The target is a DUF2384 domain-containing protein from Bacteroidota.

Target sequence: MIEVNEQLEKNWEKLLDTLQSMVGKRPEDLNSVLFLIGVQELGKGPLHFTKEQKQDLMHIATCKVLSLSGFYTLEGLDKDGWPHWKLNEKLPRISLISQENVLREHVLRYFGEELGIFL

Starting minibinder sequence: LIYLLIYLEQVLTPEEMEELGRLIKRFRKGDPKAKGDILSFLRSALKENGIDEKEVNIIVTRFKEFLDFLENQ

Computed backbone of the complex, before any changes:
Amino acid sequence: MIEVNEQLEKNWEKLLDTLQSMVGKRPEDLNSVLFLIGVQELGKGPLHFTKEQKQDLMHIATCKVLSLSGFYTLEGLDKDGWPHWKLNEKLPRISLISQENVLREHVLRYFGEELGIFL
Amino acid sequence: LIYLLIYLEQVLTPEEMEELGRLIKRFRKGDPKAKGDILSFLRSALKENGIDEKEVNIIVTRFKEFLDFLENQ
């Protein structure tokens, strides 16, 4: 099935442009946006992140945005303030590209619903 | 788990996921050969699980971008 969501791509590019205006740097890709969301969700943290911490922040971001559809539930914060998420539902078995599109749609929802940034 | 690992868990065997985990640990510890080993392992494992070459290339490219992002200070 060739489903190029032209509206998704348009909204994604608008998000990247908006982030450039807000934080002074245009994210290069989905990894960069997920990292920004992870830092936002952590609130405070080290000035420099290890590779493991960057991976954890991107995971936190993924859980947070997918929680908008009920895939994850927040279990709480650990001693260092890091959120821990529980998977509630089996994730769909779909291609990587389709998973990325689902994730990008939820990222757009996150910025609109959680941060009030409507495109 | 990042979305790439979530996807790979659906496609690779448990044994392949364990090996990938060991390789990623080497990468996080700074082993300069680990990135190449990860990408070579992924390509081979995906082909063995019947993923066509077009999709293998996409997955490997995305994983390379992820590893590059982790290395970026």

All structures and effects on binding described here are computed predictions, not laboratory measurements.

## Mutant 1

The binder's mutations are Gln10 to His and Arg28 to Phe. Gln10 lies against the target's Arg93 and hydrogen-bonds to Gln99 and the Pro92 backbone, while Arg28 touches the target's Glu52 and hydrogen-bonds to Gln55.

The mutant is a better predicted binder and becomes the parent sequence. His10 stays against target Arg93, adding a backbone hydrogen bond, and Phe28 spans target Lys51, Glu52 and Gln55. Its ring may suit the carbon stems of these polar side chains, though either mutation could explain the gain.

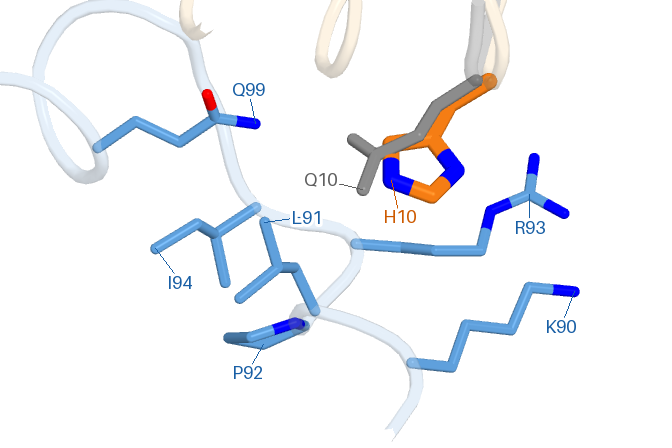
Gln10 to His, with the old side chain gray, the new one orange, and target residues including Pro92 and Arg93 blue. Only one of the repeated predictions is pictured each time, with dashes for its possible hydrogen bonds; the text counts only contacts that most of the models share.

## Mutant 2

Here the binder takes Tyr3 to Leu, Leu4 to Pro and Glu71 to Lys. Tyr3 sits among target Leu30, Leu96 and Leu103 and hydrogen-bonds to Glu100. Leu4 touches target Leu96, and Glu71 grazes target Lys51.

Predicted binding is far worse, with no reliable placement on the target. Proline lacks a backbone amide hydrogen and may disturb the first helix.

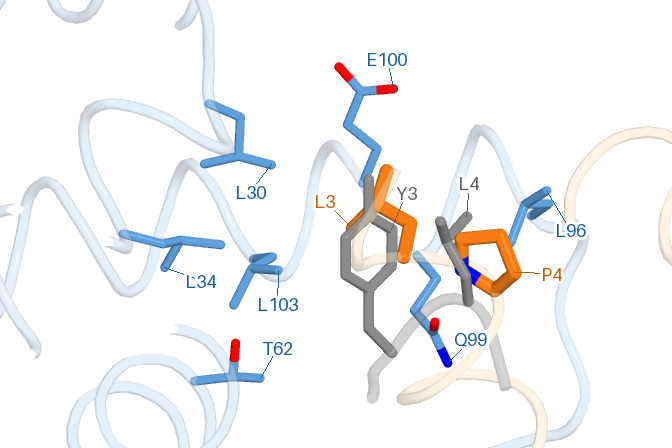
Tyr3 to Leu and Leu4 to Pro, near target Leu30, Leu96 and Glu100.

## Mutant 3

Phe28 to Val accompanies Leu70 to Ala. Phe28 covers target Lys51, Glu52 and Gln55; Leu70, in the binder's fourth helix, rests on target Lys51, Lys54 and Gln55.

This mutant scores far below the parent sequence, and its position becomes uncertain. Shortening both side chains probably leaves their shared patch poorly covered.

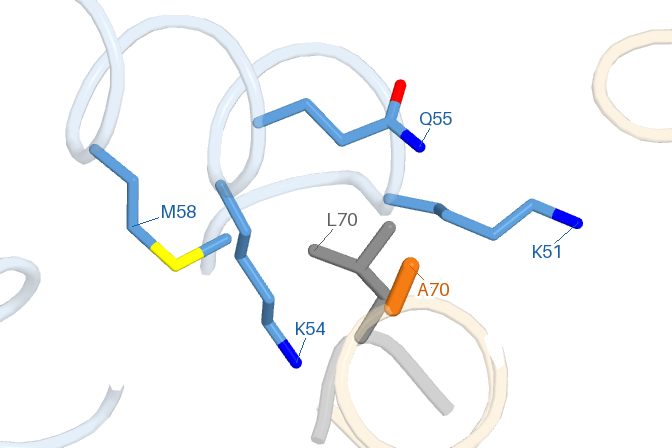
Leu70 to Ala, beside target Lys51, Lys54 and Gln55.

## Mutant 4

The mutations are Ile2 to Thr, Tyr3 to Asp and Phe27 to Gln. On the target, Ile2 touches His59 and Thr62, Tyr3 the leucine cluster and Glu100, and Phe27 touches Lys51.

The predicted effect is strongly negative, and no dependable complex emerges. All three substitutions remove nonpolar surface, and Asp3 may also repel target Glu100.

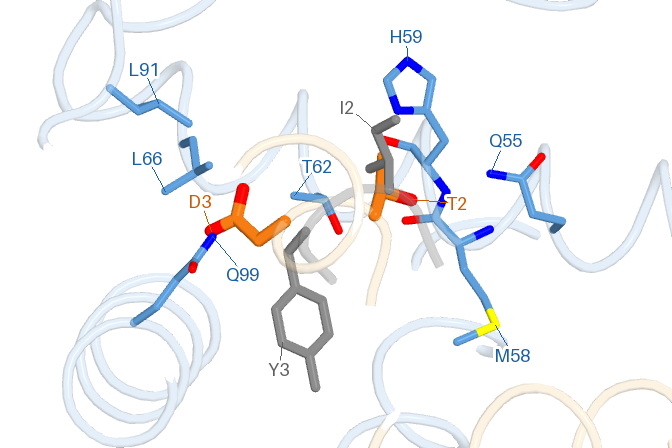
Tyr3 to Asp and Ile2 to Thr, with target His59, Thr62 and Gln99.

## Mutant 5

This mutant combines Leu1 to Arg, Ile59 to Val and Gln73 to Asn. Leu1 brushes target Gln55 and Met58, Ile59 rests on target Leu96, and Gln73 just reaches target Lys54.

It is predicted to bind far better, and all three mutations are carried forward. Arg1 and Asn73 make backbone hydrogen bonds to target His59 and Lys54, respectively, and Val59 still meets Leu96. Binder Tyr3 also reaches target Leu34. Better anchoring of the chain ends may contribute.

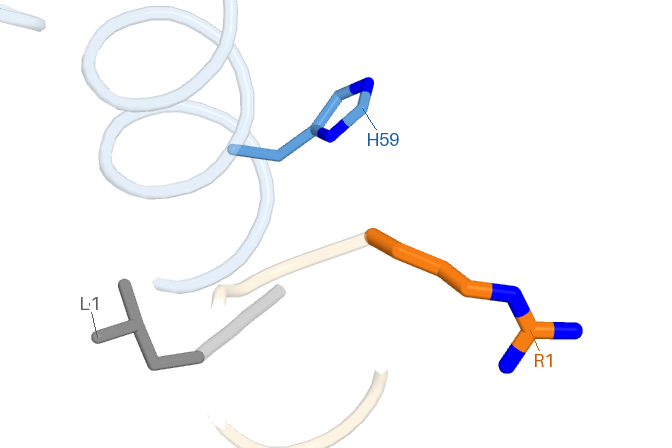
Leu1 to Arg beside target His59, with the old binder laid onto the new pose.

## Mutant 6

Arg1 to His is paired with Leu70 to Asp. Arg1 bonds through the backbone to target His59, and Leu70 lies against target Lys51 and Lys54.

The pair is predicted to diminish binding sharply, leaving no trustworthy pose. Aspartate might seem a natural partner for lysines, but this site probably relies on packing against their hydrocarbon stems.

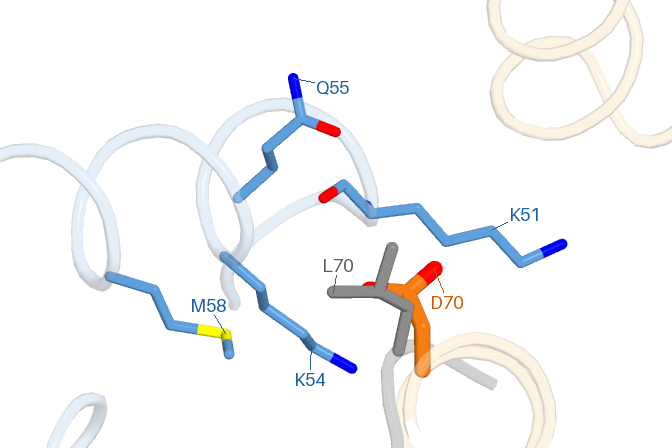
Leu70 to Asp, laid onto the earlier pose near target Lys51 and Lys54.

## Mutant 7

Next come Tyr7 to Val and Phe28 to Tyr. Tyr7 contacts target Ser95 and Leu96, while Phe28 covers target Lys51, Glu52 and Gln55.

The result is a poorer predicted binder. Val7 trades target Ser95 for Gln99, and Tyr28 loses target Gln55. Either the smaller side chain or the added hydroxyl could spoil the fit.

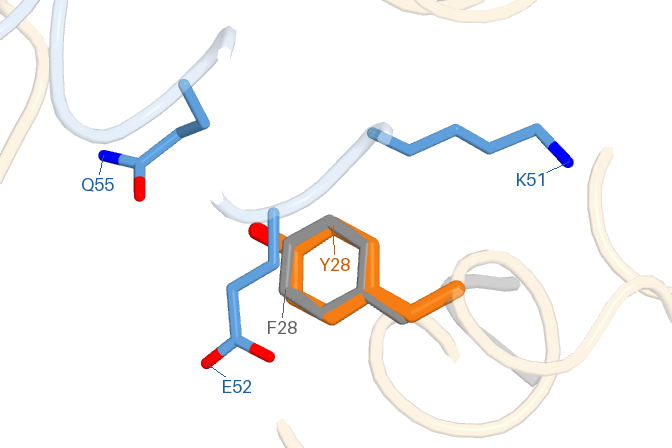
Phe28 to Tyr, with target Lys51, Glu52 and Gln55.

## Mutant 8

The binder receives Ile2 to Tyr, Tyr7 to Asn and Leu70 to Arg. On the target, Ile2 meets Gln55, Met58 and His59; Tyr7 meets Ser95 and Leu96; and Leu70 meets Lys51 and Lys54.

It scores far below the parent sequence and cannot be placed with confidence. One plausible cause is repulsion between Arg70 and the target's lysines.

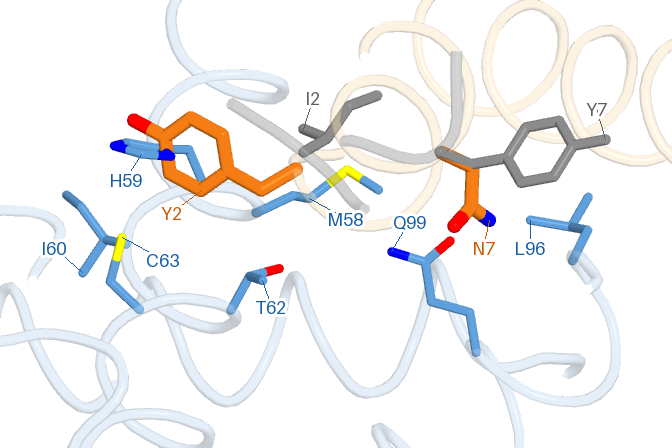
Ile2 to Tyr and Tyr7 to Asn, laid onto the earlier pose near target Met58, His59 and Leu96.

## Mutant 9

Ile2 to Gln comes with Glu55 to Leu. Ile2 touches target Gln55, Met58 and His59, and the binder's Glu55 hydrogen-bonds to the backbone of target Leu96.

Binding is predicted to be much worse. Gln2 only skims target Asn31 and Met58, and Leu55 makes no lasting contact. Leucine's side chain cannot accept a hydrogen bond, which may explain part of the loss.

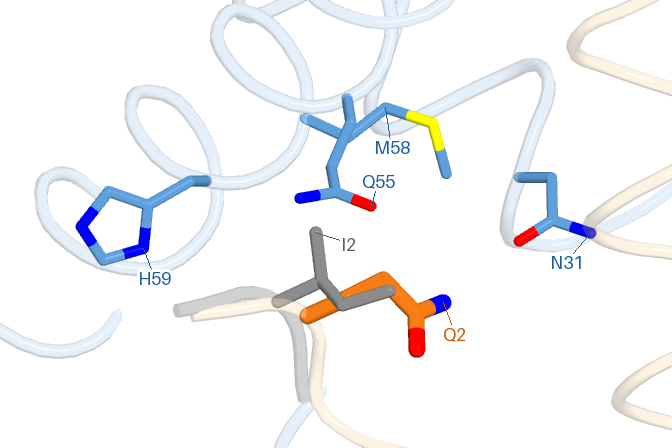
Ile2 to Gln, among target Asn31, Gln55, Met58 and His59.

## Mutant 10

The mutations are Leu5 to Tyr and Ile24 to Met, in the binder's first and second helices. Leu5 has no consistent target contact, and Ile24 grazes target Gln55.

The predicted effect is positive, making this the parent sequence. Neither new residue gains a contact, so the cause is unclear. It may be indirect: binder Ile6 and Tyr7 now engage target Gln99.

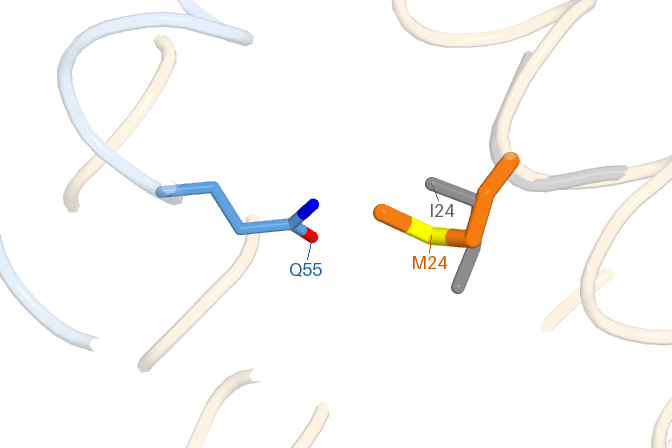
Ile24 to Met, near target Gln55.

## Mutant 11

Met24 to Thr joins Glu55 to Met. Met24 lightly touches target Gln55, while binder Glu55 rests on target Ser95 and bonds to the Leu96 backbone.

This is a far poorer predicted binder. Neither replacement holds a target contact, and binder Ile58 leaves target Ile97. The missing glutamate hydrogen bond is again a likely contributor.

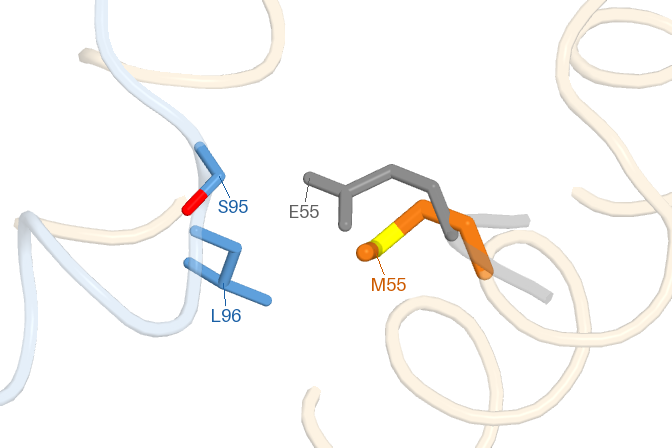
Glu55 to Met, beside target Ser95 and Leu96.

## Mutant 12

This mutant carries Tyr3 to Val and Phe69 to Leu. Tyr3 occupies the target's leucine cluster and bonds to Gln99 and Glu100. Phe69 contacts target Asn31, Ser32, Phe35 and Met58.

These changes are predicted to diminish binding greatly, and no convincing pose remains. Smaller aliphatic side chains may underfill the space of either ring.

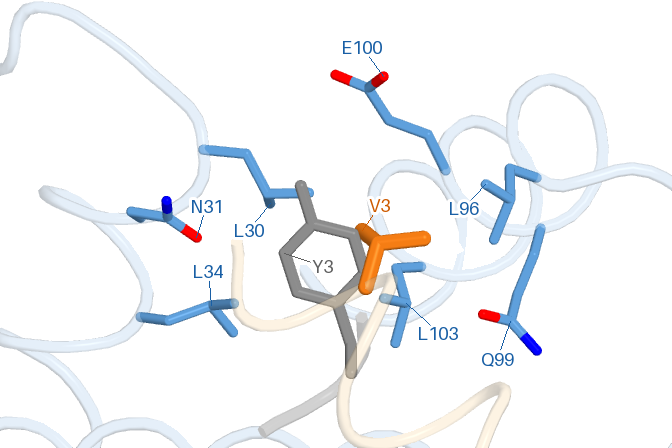
Tyr3 to Val, with target Leu30, Leu34, Leu96 and Leu103.

## Mutant 13

Tyr7 to Ile is combined with Glu55 to His. Both original residues contact target Ser95 and Leu96, and Tyr7 has a backbone hydrogen bond to target Gln99.

The predicted effect is strongly negative. Ile7 merely brushes the target, His55 finds no stable partner, and binder Ile58 and Val59 lose their packing. The grip around target Leu96 appears to loosen.

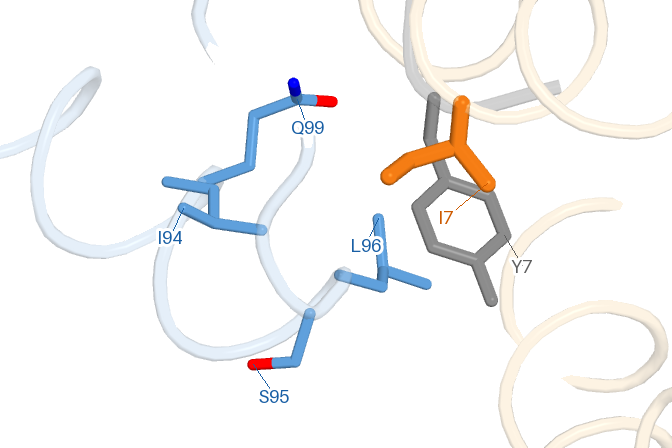
Tyr7 to Ile, near target Ile94, Ser95, Leu96 and Gln99.

## Mutant 14

The binder takes Arg1 to Gln, Ile2 to Leu and Ile6 to Phe. The old residues contact target His59, Gln55 and Gln99, respectively.

It is predicted to bind worse. Gln1 keeps the backbone bond, Leu2 meets target Met58 and His59, and Phe6 lies on target Lys90 and Leu91. The larger ring may nudge the first helix, as Tyr7 loses its bond to target Gln99 and His10 leaves target Pro92.

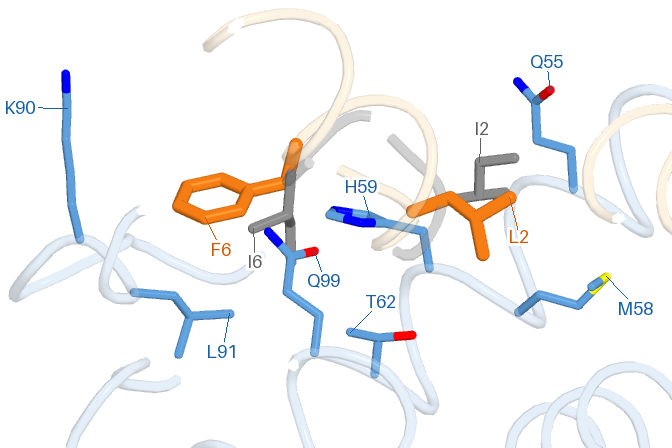
Ile6 to Phe and Ile2 to Leu, with target Met58, His59, Lys90 and Leu91.

## Mutant 15

The mutations are Phe27 to Gln, Val59 to Ser and Leu70 to Phe. On the target, Phe27 touches Lys51, Val59 touches Leu96, and Leu70 touches Lys51 and Lys54.

The mutant scores far below the parent sequence. Although Phe70 also reaches target Gln55 and Met58, Gln27 and Ser59 hardly meet their partners, and binder Glu55 loses its hydrogen bond. Reduced nonpolar packing at positions 27 and 59 may contribute.

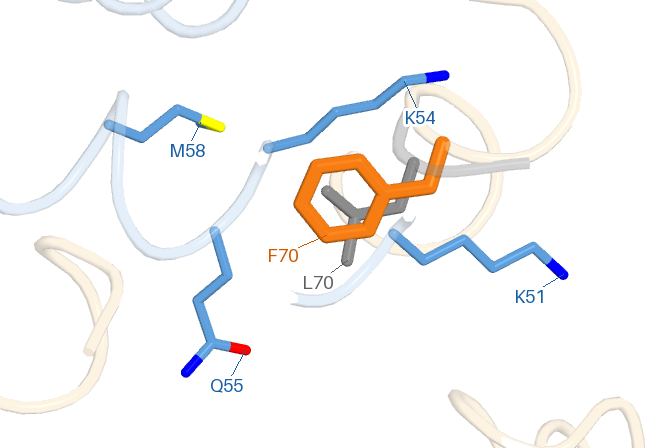
Leu70 to Phe, against target Lys51, Lys54, Gln55 and Met58.

## Mutant 16

Tyr3 to Gln accompanies Leu4 to Phe. Tyr3 contacts the target's leucine cluster, Gln99 and Glu100, and Leu4 leans on target Leu96.

Predicted binding is essentially unchanged, and the parent sequence stays. Gln3 retains only target Leu103 and the backbone bond to Gln99, while Phe4 remains on Leu96. Tyrosine is thus replaceable here, perhaps because the neighbouring ring compensates.

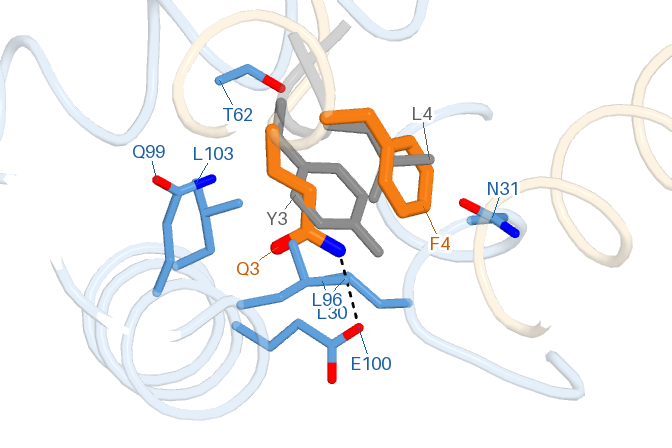
Tyr3 to Gln and Leu4 to Phe, near target Leu96, Gln99 and Leu103.

## Mutant 17

Arg1 to Ser and Ile2 to Ser alter the binder's opening loop. Arg1 has a backbone hydrogen bond to target His59, and Ile2 touches target Gln55.

The pair is predicted to boost binding and is carried forward. Ser1 keeps the bond, while Ser2 scarcely reaches Gln55. The contacts do not explain the gain, though small polar residues may suit this chain end.

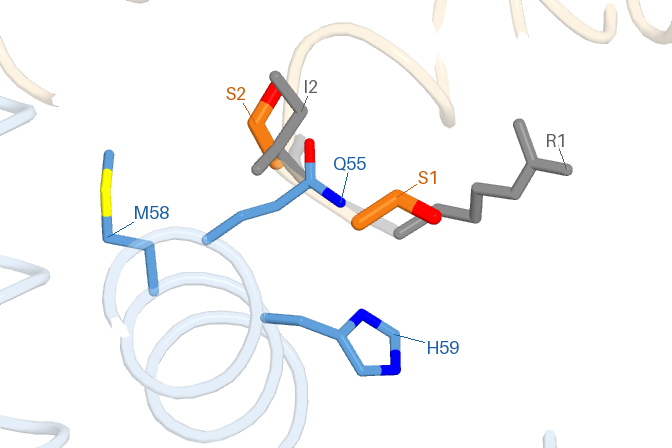
Arg1 to Ser and Ile2 to Ser, beside target Gln55, Met58 and His59.

## Mutant 18

This mutant combines Ile6 to Leu, Phe28 to Lys and Val59 to Tyr. On the target, Ile6 meets Gln99; Phe28 meets Lys51, Glu52 and Gln55; and Val59 meets Leu96.

It is a poorer predicted binder, even though Lys28 forms a salt bridge with target Glu52. Leu6 shifts to target Leu91, and Tyr59 stays on target Leu96, possibly crowding out binder Leu4, which loses that contact.

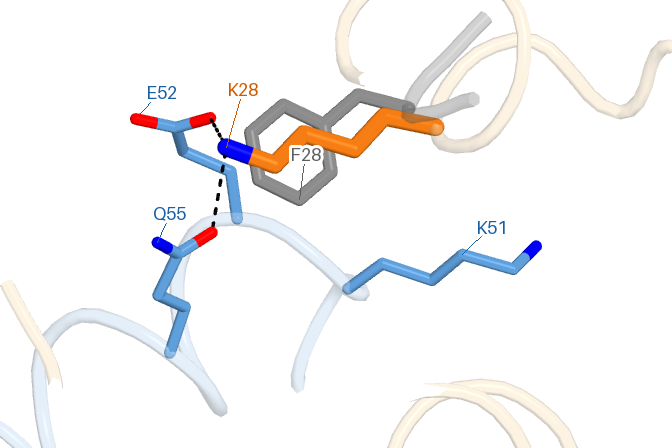
Phe28 to Lys, with target Lys51, Glu52 and Gln55.

## Mutant 19

Ile51 to Met is paired with Leu70 to Phe. Ile51, in a binder loop, grazes target Arg93, and Leu70 rests on target Lys51, Lys54 and Gln55.

The predicted effect is negative. Met51 has no persistent contact, and Phe70 keeps the same neighbours but loses the backbone hydrogen bond to target Lys54. The ring may fit less well than leucine.

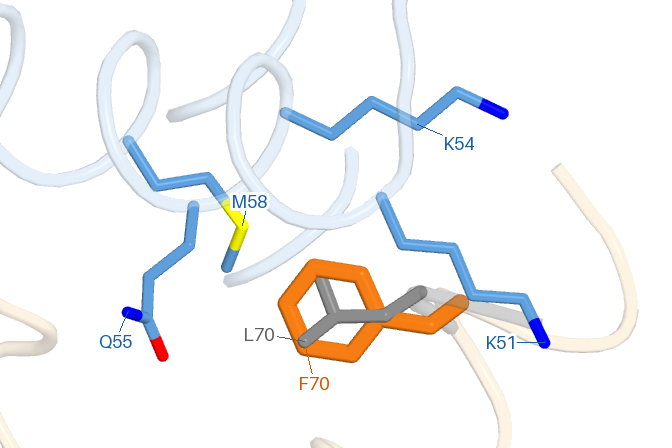
Leu70 to Phe, near target Lys51, Lys54 and Gln55.

## What the target wants

Mutant 17 is the best design overall and is predicted to bind far better than the start, with a confidently modelled interface. It carries Leu1 to Ser, Ile2 to Ser, Leu5 to Tyr, Gln10 to His, Ile24 to Met, Arg28 to Phe, Ile59 to Val and Gln73 to Asn.

Final sequence: SSYLYIYLEHVLTPEEMEELGRLMKRFFKGDPKAKGDILSFLRSALKENGIDEKEVNIVVTRFKEFLDFLENN

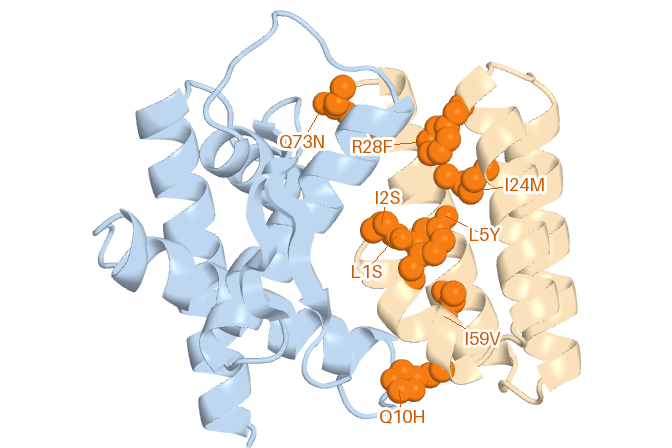
The final complex, with the target pale blue, the binder pale orange and side chains that differ from the start as orange spheres.

Because mutations always come in groups, preferences at single positions are inferences. Around target Leu96, the predictions favor a binder with tyrosine at 7, a hydrophobic residue at 4, a compact nonpolar one at 59 and, especially, glutamate at 55 to bond with the target backbone. Tyr3 fills the adjoining leucine cluster, although glutamine is tolerated alongside Phe4. His10 meets the target's Leu91 to Arg93 loop, and Arg62, never varied, forms a salt bridge with target Glu100.

Along the target helix from Lys51 to Met58, the predictions favor nonpolar packing from binder Phe27, Phe28, Phe69 and Leu70, joined by the unvaried Phe66. The binder's ends make backbone hydrogen bonds, with serines at 1 and 2 and asparagine at 73 in the best combination.

The predictions argue against replacing the binder's Glu55 or Tyr7, putting proline in its first helix, making positions 27 or 59 small and polar, or shrinking, enlarging or charging Leu70. Even beside the target's lysines and glutamate, they favor well-fitted nonpolar side chains at 28 and 70 over complementary charges.